# Editing a nanobody against a bacterial NAD(P)-binding domain-containing protein

The surface covered by the nanobody on its target, a bacterial NAD(P)-binding domain-containing protein, spanned a patch near the N-terminus, central loops with exposed backbone groups, and a partly hydrophobic region of helices and loop near the C-terminus. All structures and changes in binding described here were computed, and none was measured experimentally.

Target sequence: MIVIINTRQLMKIGILGTGHIGKSLCMRLSEAGHEVNVANSRGPETIDTEVLSFGARGVTTEDALIDVDVVILSIPLNRIPGIAPLVARLPEDTVVIDTSNYYPFRDEKIDAIERGQVESLWVAEQLGRPIAKAWNAIGSASLAKKAKPAGAPDRIAIPVAADRDHDRQVAMSLVNDTGLDAFDAGSLANSWRQQPGAPVYCTDLSYAEVGAALEAAERDRLPKRRDLGVAVMQERLGDGTTNPDEEWGVRLVRAINM

Starting nanobody sequence: EVQLVESGGGLVQPGRSLTLSCAASGFTIDIHRMGWYRQAPGKQRELVAAIKNGEITYADSVKGRFTISRDNAKNSIYLQMNSLRPEDTALYYCAANVIDRFSMILYWGQGTQVTVSS

In silico complex, binder last:
Amino acid sequence: MIVIINTRQLMKIGILGTGHIGKSLCMRLSEAGHEVNVANSRGPETIDTEVLSFGARGVTTEDALIDVDVVILSIPLNRIPGIAPLVARLPEDTVVIDTSNYYPFRDEKIDAIERGQVESLWVAEQLGRPIAKAWNAIGSASLAKKAKPAGAPDRIAIPVAADRDHDRQVAMSLVNDTGLDAFDAGSLANSWRQQPGAPVYCTDLSYAEVGAALEAAERDRLPKRRDLGVAVMQERLGDGTTNPDEEWGVRLVRAINM
Amino acid sequence: EVQLVESGGGLVQPGRSLTLSCAASGFTIDIHRMGWYRQAPGKQRELVAAIKNGEITYADSVKGRFTISRDNAKNSIYLQMNSLRPEDTALYYCAANVIDRFSMILYWGQGTQVTVSS
């Protein structure tokens, strides 16, 4: 008799960053049963108690990286070089997942990326190790509000890119645990297809749609489309008491990127 | 994460002045709409002053008495409140409309109390 144990692989996960993406990931992965330690740059006592409500522990940045199977980076892209010394301490087989995107208005200009370097390759270079790229192509409101159980119709799918097969499979499994389908997007060299300005970026596509969207991406048009989207959002701000809903943002990015 | 922290509130006599400060973290304020709001007991929260791309808006009730300003180097906004009146008594909030992954998110601080009384 063969006993099949149908359990998800529960992991020890360190999360750096408690912005909207990091908060949602922390809560969803804790709710899924993973052991989550979470840190921000200000100290564990400053972490909103809602973030910890499913059992995650608020810790220091250094402690979030100790004895973990997975590290998730949910910090601004231009802050990644500053954590490279801590990341350098990680075992080789630890999976490092980057959720970041390049926005020059926020991150300041990074010459290598301005000249065309793929964002995830720049991140891997700064960290000196392989990474996976995941959760970069979903909007903060969509991640917070549109997670669905596996098998649900119109479940949002997001691309996952990595060069090591293990990194990609672990990241895809964790994407699923956060209520999204994971689309195998291949190598980091091809991950420009999921960057800001691409058809898949923050457009709330289903699994059946993601492959065609990745193939439709136009590398040389990404920076202009990214920047047009930001400009339109800034112009559409109301008097501070009325804003476009989050569905308007998805429609905007679809109109610009697709 | 985005955080807004207000300070500078207190108890003052009518006619006096206070300066409120709001320190922002998790985003750069220079391109985002920032504002001061207030809520008196039993009343709805109302706009006091806002700044966006150098354009400034004031509520009619505070024009000429209050000045909003921005210091991008300190990532902070300020509200200079002169000629304070008892009706200015309220909890004062800093607010920001922040664009993140093409979602607009309104963030609020915890507020700082201003009480104007004899």

Residues were numbered sequentially along each chain, not by an antibody scheme. The starting nanobody served as the first lead, and each variant was made from the current lead and compared with it.

## 1. D100Q+S103W

The CDR3 edits D100Q+S103W were expected to hurt binding. In the lead, binder Asp100 hydrogen-bonded to target Ser140, while binder Ser103 only grazed target Ser140, Ala141 and Met233. The larger side chains may have crowded this spot, but the variant could not be placed reliably, and neither edit could be blamed alone.

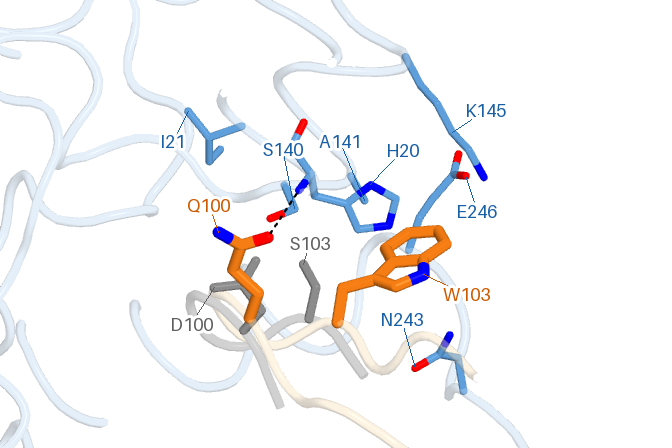
D100Q+S103W is shown near target His20, Ser140 and Ala141, with old side chains in gray, new ones in orange and target residues in blue. In every panel, a dashed line is a polar contact in that particular model; the text counts only contacts that most of the models share.

## 2. R101I

R101I, in CDR3, was computed to be unfavorable. Binder Arg101 had rested against target Ile21, Asn136 and Gly139 and hydrogen-bonded to the target backbone at Thr99, Trp135, Asn136 and Ile138. No dependable pose emerged with isoleucine, whose short, nonpolar side chain presumably could not replace those bonds.

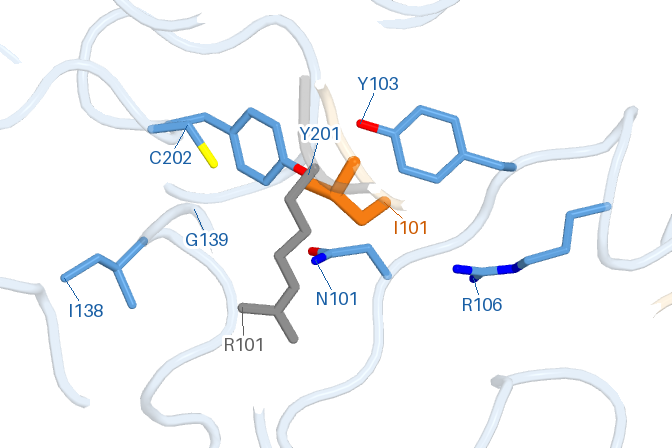
R101I is shown among target Asn101, Tyr103, Ile138 and Gly139.

## 3. R33V

With R33V, in CDR1, the modelled interface improved. Binder Arg33 had contacted target Leu237 and Asp239, bonding to the latter's backbone. Valine kept only the Leu237 contact, a natural match for a small hydrophobic group. Meanwhile, binder Lys52 gained hydrogen bonds to the target backbone at Glu235 and Leu237, and binder Gln3 settled against target Arg42. Removing the long arginine may have let neighboring residues seat better. This variant became the current lead.

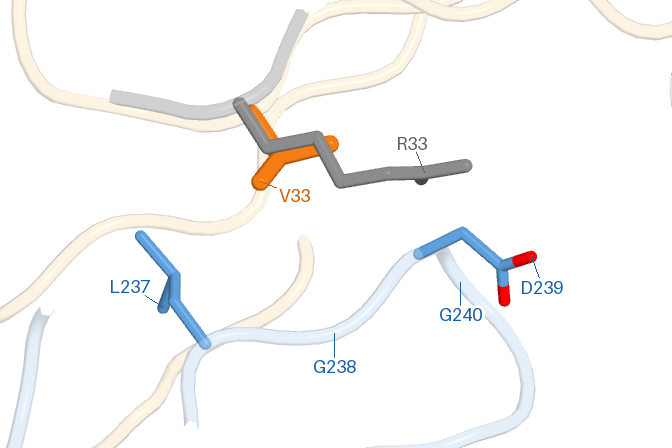
R33V is shown beside the target loop from Leu237 to Gly240.

## 4. I31Y+N97F

The modelled interface deteriorated sharply with I31Y+N97F. Binder Ile31 in CDR1 had touched target Phe105. Binder Asn97 in CDR3 had lain against target Leu237 and hydrogen-bonded to target Asn243 and the Gly238 backbone. Phenylalanine cannot form such bonds, which may have mattered, although the variant's placement was too uncertain to reveal its contacts.

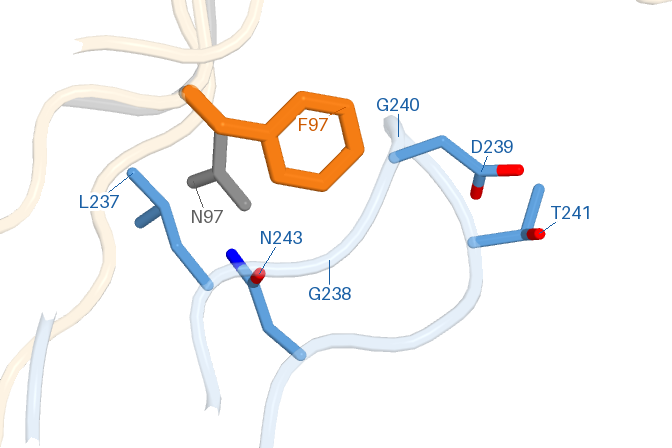
N97F is shown near target Leu237, Gly238 and Asn243, with the variant laid onto the earlier design's pose.

## 5. N97F+F102M

N97F+F102M was predicted to hurt binding. Binder Phe97 lay against target Leu237, Gly240 and Asn243 without the asparagine's hydrogen bonds. Binder Phe102 had occupied a largely hydrophobic site formed by target Tyr201, Gly229, Met233 and Val253, whereas methionine met target Tyr103, Gly229 and Val253. The lost hydrogen bonds were a plausible cause, but the edits were not separated.

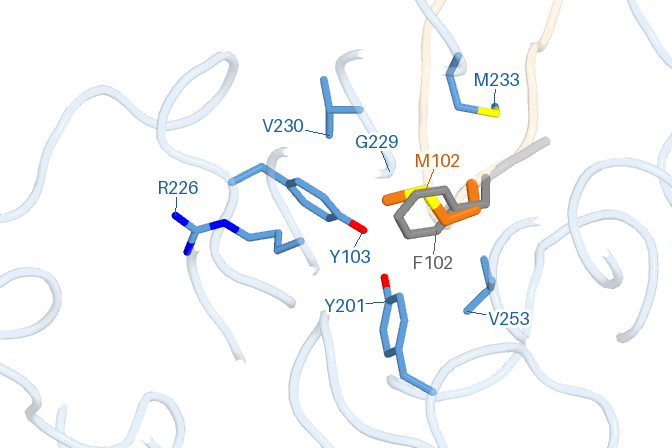
F102M is shown among target Tyr103, Tyr201, Gly229, Met233 and Val253.

## 6. I31Y

I31Y alone left predicted binding essentially unchanged. Tyrosine preserved the contact with target Phe105 and also reached target Gln234. Binder Glu1 switched its hydrogen bonding from target Thr18 to Ser41, and binder Gln3 lost its bond to target Arg42. The edit was not retained, but its neutrality suggested that variant 4 had suffered from N97F, alone or in combination.

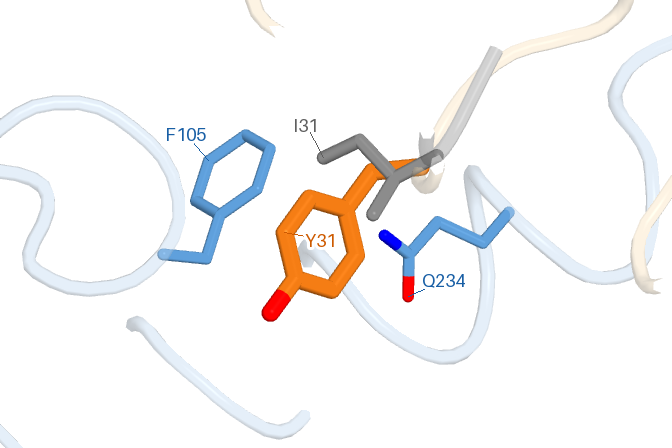
I31Y is shown with target Phe105 and Gln234.

## 7. I99R

The CDR3 edit I99R was computed to be strongly unfavorable. Binder Ile99 had nestled against target Met233, Gln234 and Leu237, and the variant gave no trustworthy arrangement of the complex. A long, charged side chain probably suited this mostly nonpolar patch poorly.

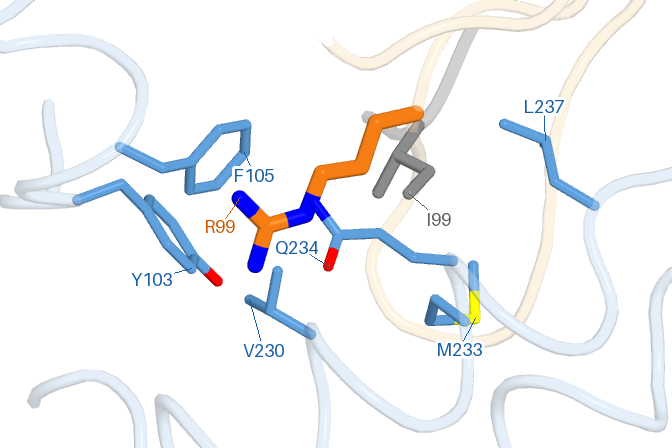
I99R is shown near target Met233, Gln234 and Leu237, with the variant superimposed on the earlier design's pose.

## 8. M104L

M104L, also in CDR3, made little difference to the modelled interface and was not kept. Like binder Met104, leucine contacted target Met233, Leu237, Asn243 and Pro244, but it no longer reached Arg236 or Trp248. A similarly sized hydrophobic side chain appeared sufficient here.

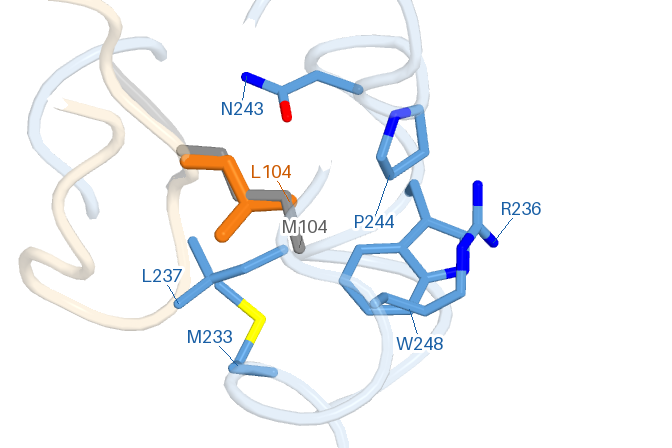
M104L is shown among target Met233, Leu237, Pro244 and Trp248.

## 9. R101W+F102Y

With R101W+F102Y, the modelled interface deteriorated. Binder Trp101 leaned on target Tyr103 and Arg106 in place of the arginine's bonds to the target backbone. Binder Tyr102 stayed in the hydrophobic site, exchanging target Met233 for Cys202. Hydrogen bonds from binder Gln3 to target Arg42 and from binder Asp100 to target Ser140 also disappeared. The new aromatic contacts apparently did not make up for these losses.

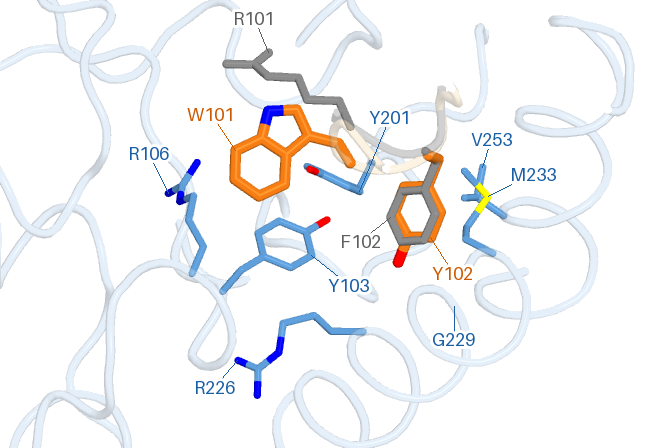
R101W+F102Y is shown with target Tyr103, Arg106, Tyr201 and Val253.

## 10. D100E+I105Y

The CDR3 pair D100E+I105Y was expected to help binding. Binder Glu100 lost the aspartate's hydrogen bond to target Ser140 and only brushed the surface. Binder Tyr105 kept the isoleucine's contact with target His20, extended to target Ser140 and hydrogen-bonded to the Ala141 backbone. The backbone of binder Ile31 also gained a bond to target Gln234. Tyrosine's broad ring and polar tip offered a plausible explanation, though neither edit was tested alone. Both were carried forward.

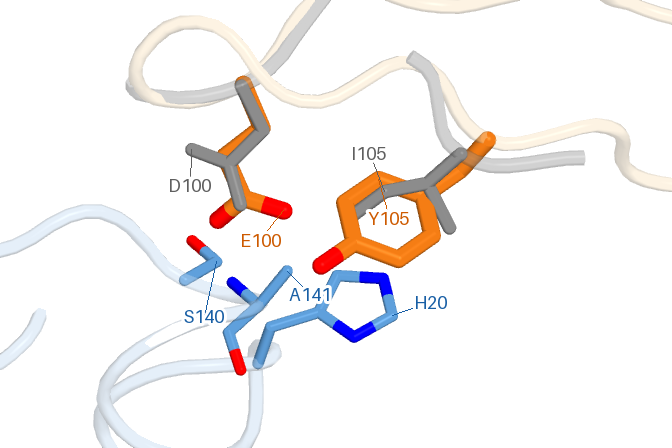
D100E+I105Y is shown beside target His20, Ser140 and Ala141.

## 11. F102M+S103D

F102M+S103D was computed to be favorable. Binder Met102 retained the phenylalanine's contacts with target Tyr201, Met233 and Val253, gave up Gly229 and Leu252, and added Cys202. Binder Ser103 had bonded to the backbone of target Ala141; aspartate kept that bond and engaged both the backbone and side chain of target Ser140. Binder Tyr105 now hydrogen-bonded to Ser140 instead of resting on it, and binder Glu1 gained a salt bridge to target Arg42.

Carboxylates suit the exposed backbone amides at the start of a helix, which may explain the fit of Asp103, although its share of the gain was not isolated. The variant became the current lead.

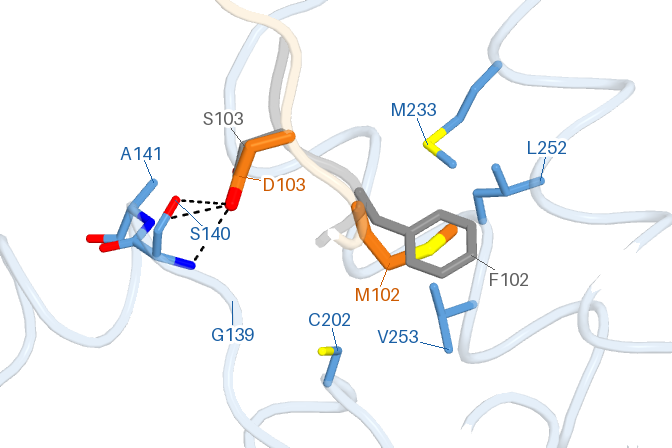
F102M+S103D is shown with target Ser140, Ala141, Cys202, Met233 and Val253.

## 12. H32V+R101G

H32V+R101G was expected to hurt binding. In CDR1, valine lost the contact that binder His32 had made with target Phe105. Binder Gly101 had no side chain to reach target Ile21 or the backbone groups that arginine had bound, and made only glancing contacts. Either loss could have contributed, as could glycine's flexibility.

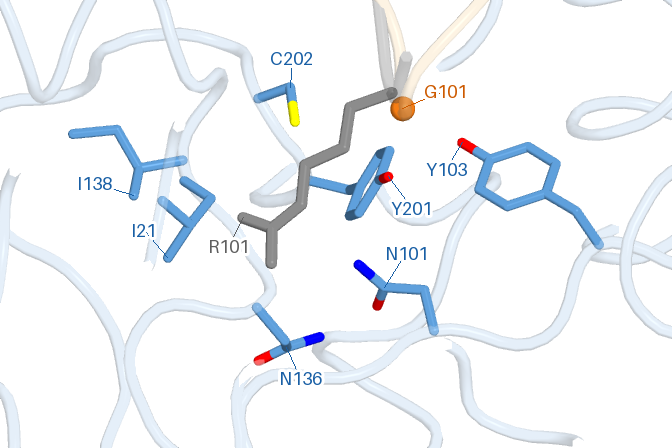
R101G is shown among target Ile21, Tyr103, Asn136, Ile138 and Tyr201.

## 13. I31T+D103P

I31T+D103P caused a large deterioration in the modelled interface. Binder Thr31 left target Phe105 and Gln234 for Glu108 and the Arg106 backbone. Binder Pro103 touched target Met233 but lacked the aspartate's bonds to target Ser140 and Ala141. The nanobody shifted as a whole, separating binder Val33 from target Leu237 and breaking the bonds from binder Lys52 to the target backbone. New contacts through binder Ile99 and Glu100 did not offset this. Proline may have distorted CDR3, although the threonine could also have driven the movement.

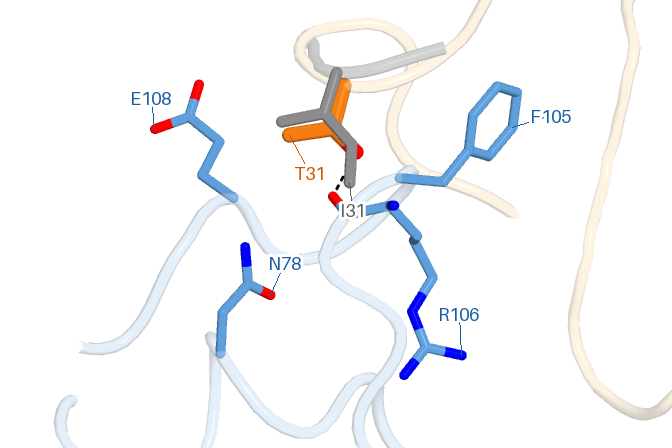
I31T is shown near target Phe105, Arg106 and Glu108, with the old binder laid onto the new pose.

## 14. M102Y+Y107L

The CDR3 edits M102Y+Y107L were predicted to hurt binding severely. Binder Tyr102 filled much the same site as methionine and added a hydrogen bond to the backbone of target Arg226. Binder Leu107 lost the tyrosine's bond to target His20 and found no lasting partner. Binder Glu1 lost its salt bridge to target Arg42, and binder Leu106 parted from target Gly240. Release of His20, or strain from fitting tyrosine at position 102, might have loosened this edge of the interface.

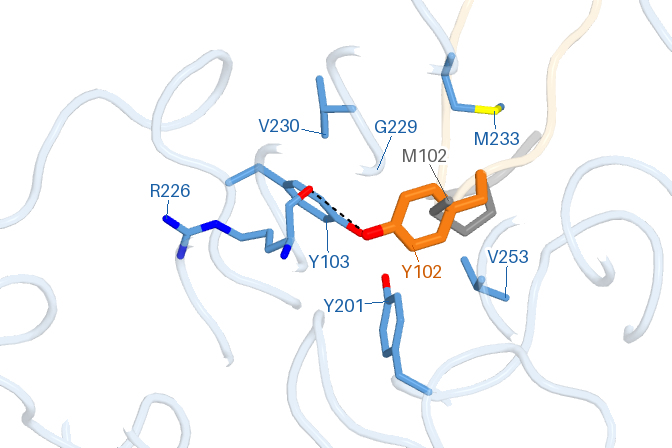
M102Y is shown among target Tyr201, Arg226, Gly229, Met233 and Val253.

## 15. I99M+D103N

The computed effect of I99M+D103N was unfavorable. Binder Met99 touched the same target residues as isoleucine. Binder Asn103 preserved the bonds to target Ser140 and Ala141 and added one to the Glu246 backbone, while binder Arg101 gained contact with target Ile138 and Gly139. The contacts did not explain the decline; loss of the aspartate's charge was one possibility.

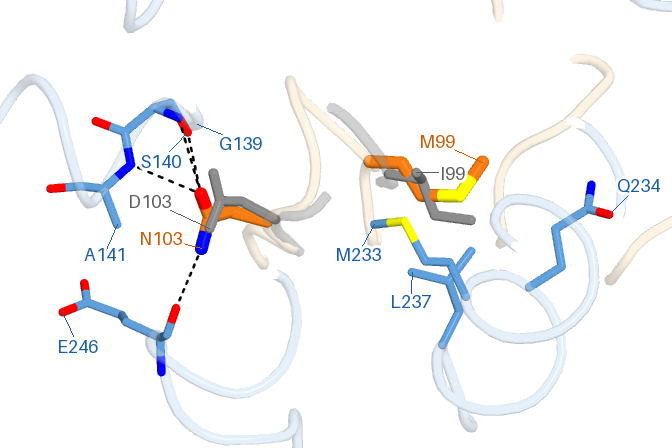
I99M+D103N is shown with target Ser140, Ala141, Met233, Leu237 and Glu246.

## 16. K52R+D103N

Under K52R+D103N, the modelled interface deteriorated. In CDR2, binder Arg52 kept the lysine's bond to the backbone of target Glu235 and added a salt bridge to that residue, but lost the bond to target Leu237. Binder Asn103 behaved as in variant 15. Along the target loop from Gly238 to Thr241, binder Val33, Tyr37 and Leu47 gained contacts while binder Asn97 and Leu106 lost some. The shared D103N edit hinted that the negative charge mattered, without proving it.

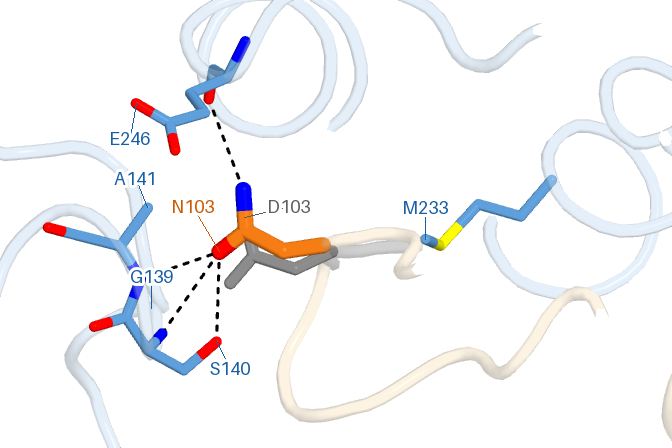
D103N is shown beside target Ser140, Ala141 and Glu246.

## 17. R101Y+L106T

R101Y+L106T was computed to be roughly neutral and was not adopted. Binder Tyr101 traded the arginine's hydrogen bonds for contacts with target Asn101, Tyr103 and Arg106. Binder Thr106 stayed against target Gly240, as leucine had, and gained a bond to target Asn243. Binder Asn97 lost contact with target Leu237, and binder Asp103 lost its bond to target Ala141. Either tyrosine was an adequate substitute for arginine, or the threonine may have compensated for it.

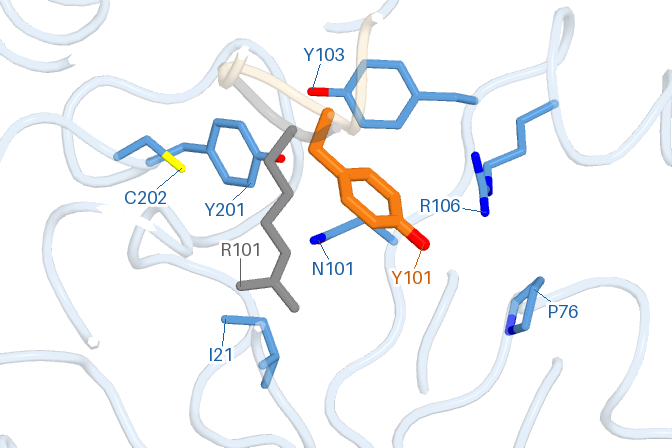
R101Y is shown among target Ile21, Asn101, Tyr103 and Arg106.

## The final design

The best design was variant 11, carrying R33V+D100E+F102M+S103D+I105Y. Its predicted binding was far better than that of the starting nanobody, and its interface was modelled with moderate confidence.

Final nanobody sequence: EVQLVESGGGLVQPGRSLTLSCAASGFTIDIHVMGWYRQAPGKQRELVAAIKNGEITYADSVKGRFTISRDNAKNSIYLQMNSLRPEDTALYYCAANVIERMDMYLYWGQGTQVTVSS

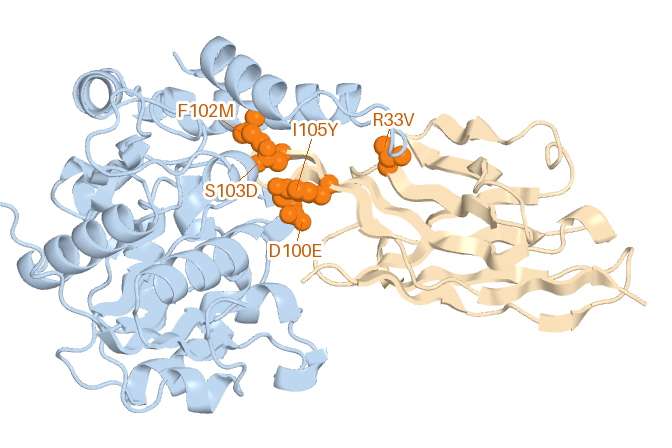
The whole final complex is shown with the target in pale blue, the binder in pale orange and side chains that differ from the start as orange spheres.

## What the predictions favored

The predictions favored an interface carried mainly by CDR3, with nonpolar side chains facing the target's C-terminal helices. Binder Ile99 and either methionine or leucine at 104 covered target Met233 and Leu237, while methionine or phenylalanine at binder position 102 sat by target Tyr201 and Val253. In CDR1, valine was preferred to arginine at 33, the only gain traced to a single edit.

Elsewhere, the models favored side chains able to hydrogen-bond, often to the target backbone. Binder Arg101 reached target Thr99, Trp135, Asn136 and Ile138, and binder Asp103 engaged target Ser140 and Ala141. Binder Lys52 and Asn97 held the target stretch from Glu235 to Asn243. In the final model, binder Glu100 and Tyr107 bonded to target His20, with binder Tyr105 resting against it.

The clearest choices to avoid in the binder were arginine at 99 and isoleucine at 101. Evidence from paired edits also weighed against phenylalanine at 97, glycine or tryptophan at 101, tyrosine at 102, leucine at 107, and tryptophan, proline or asparagine at 103. Of the replacements for binder Arg101, only tyrosine, accompanied by L106T, preserved predicted binding.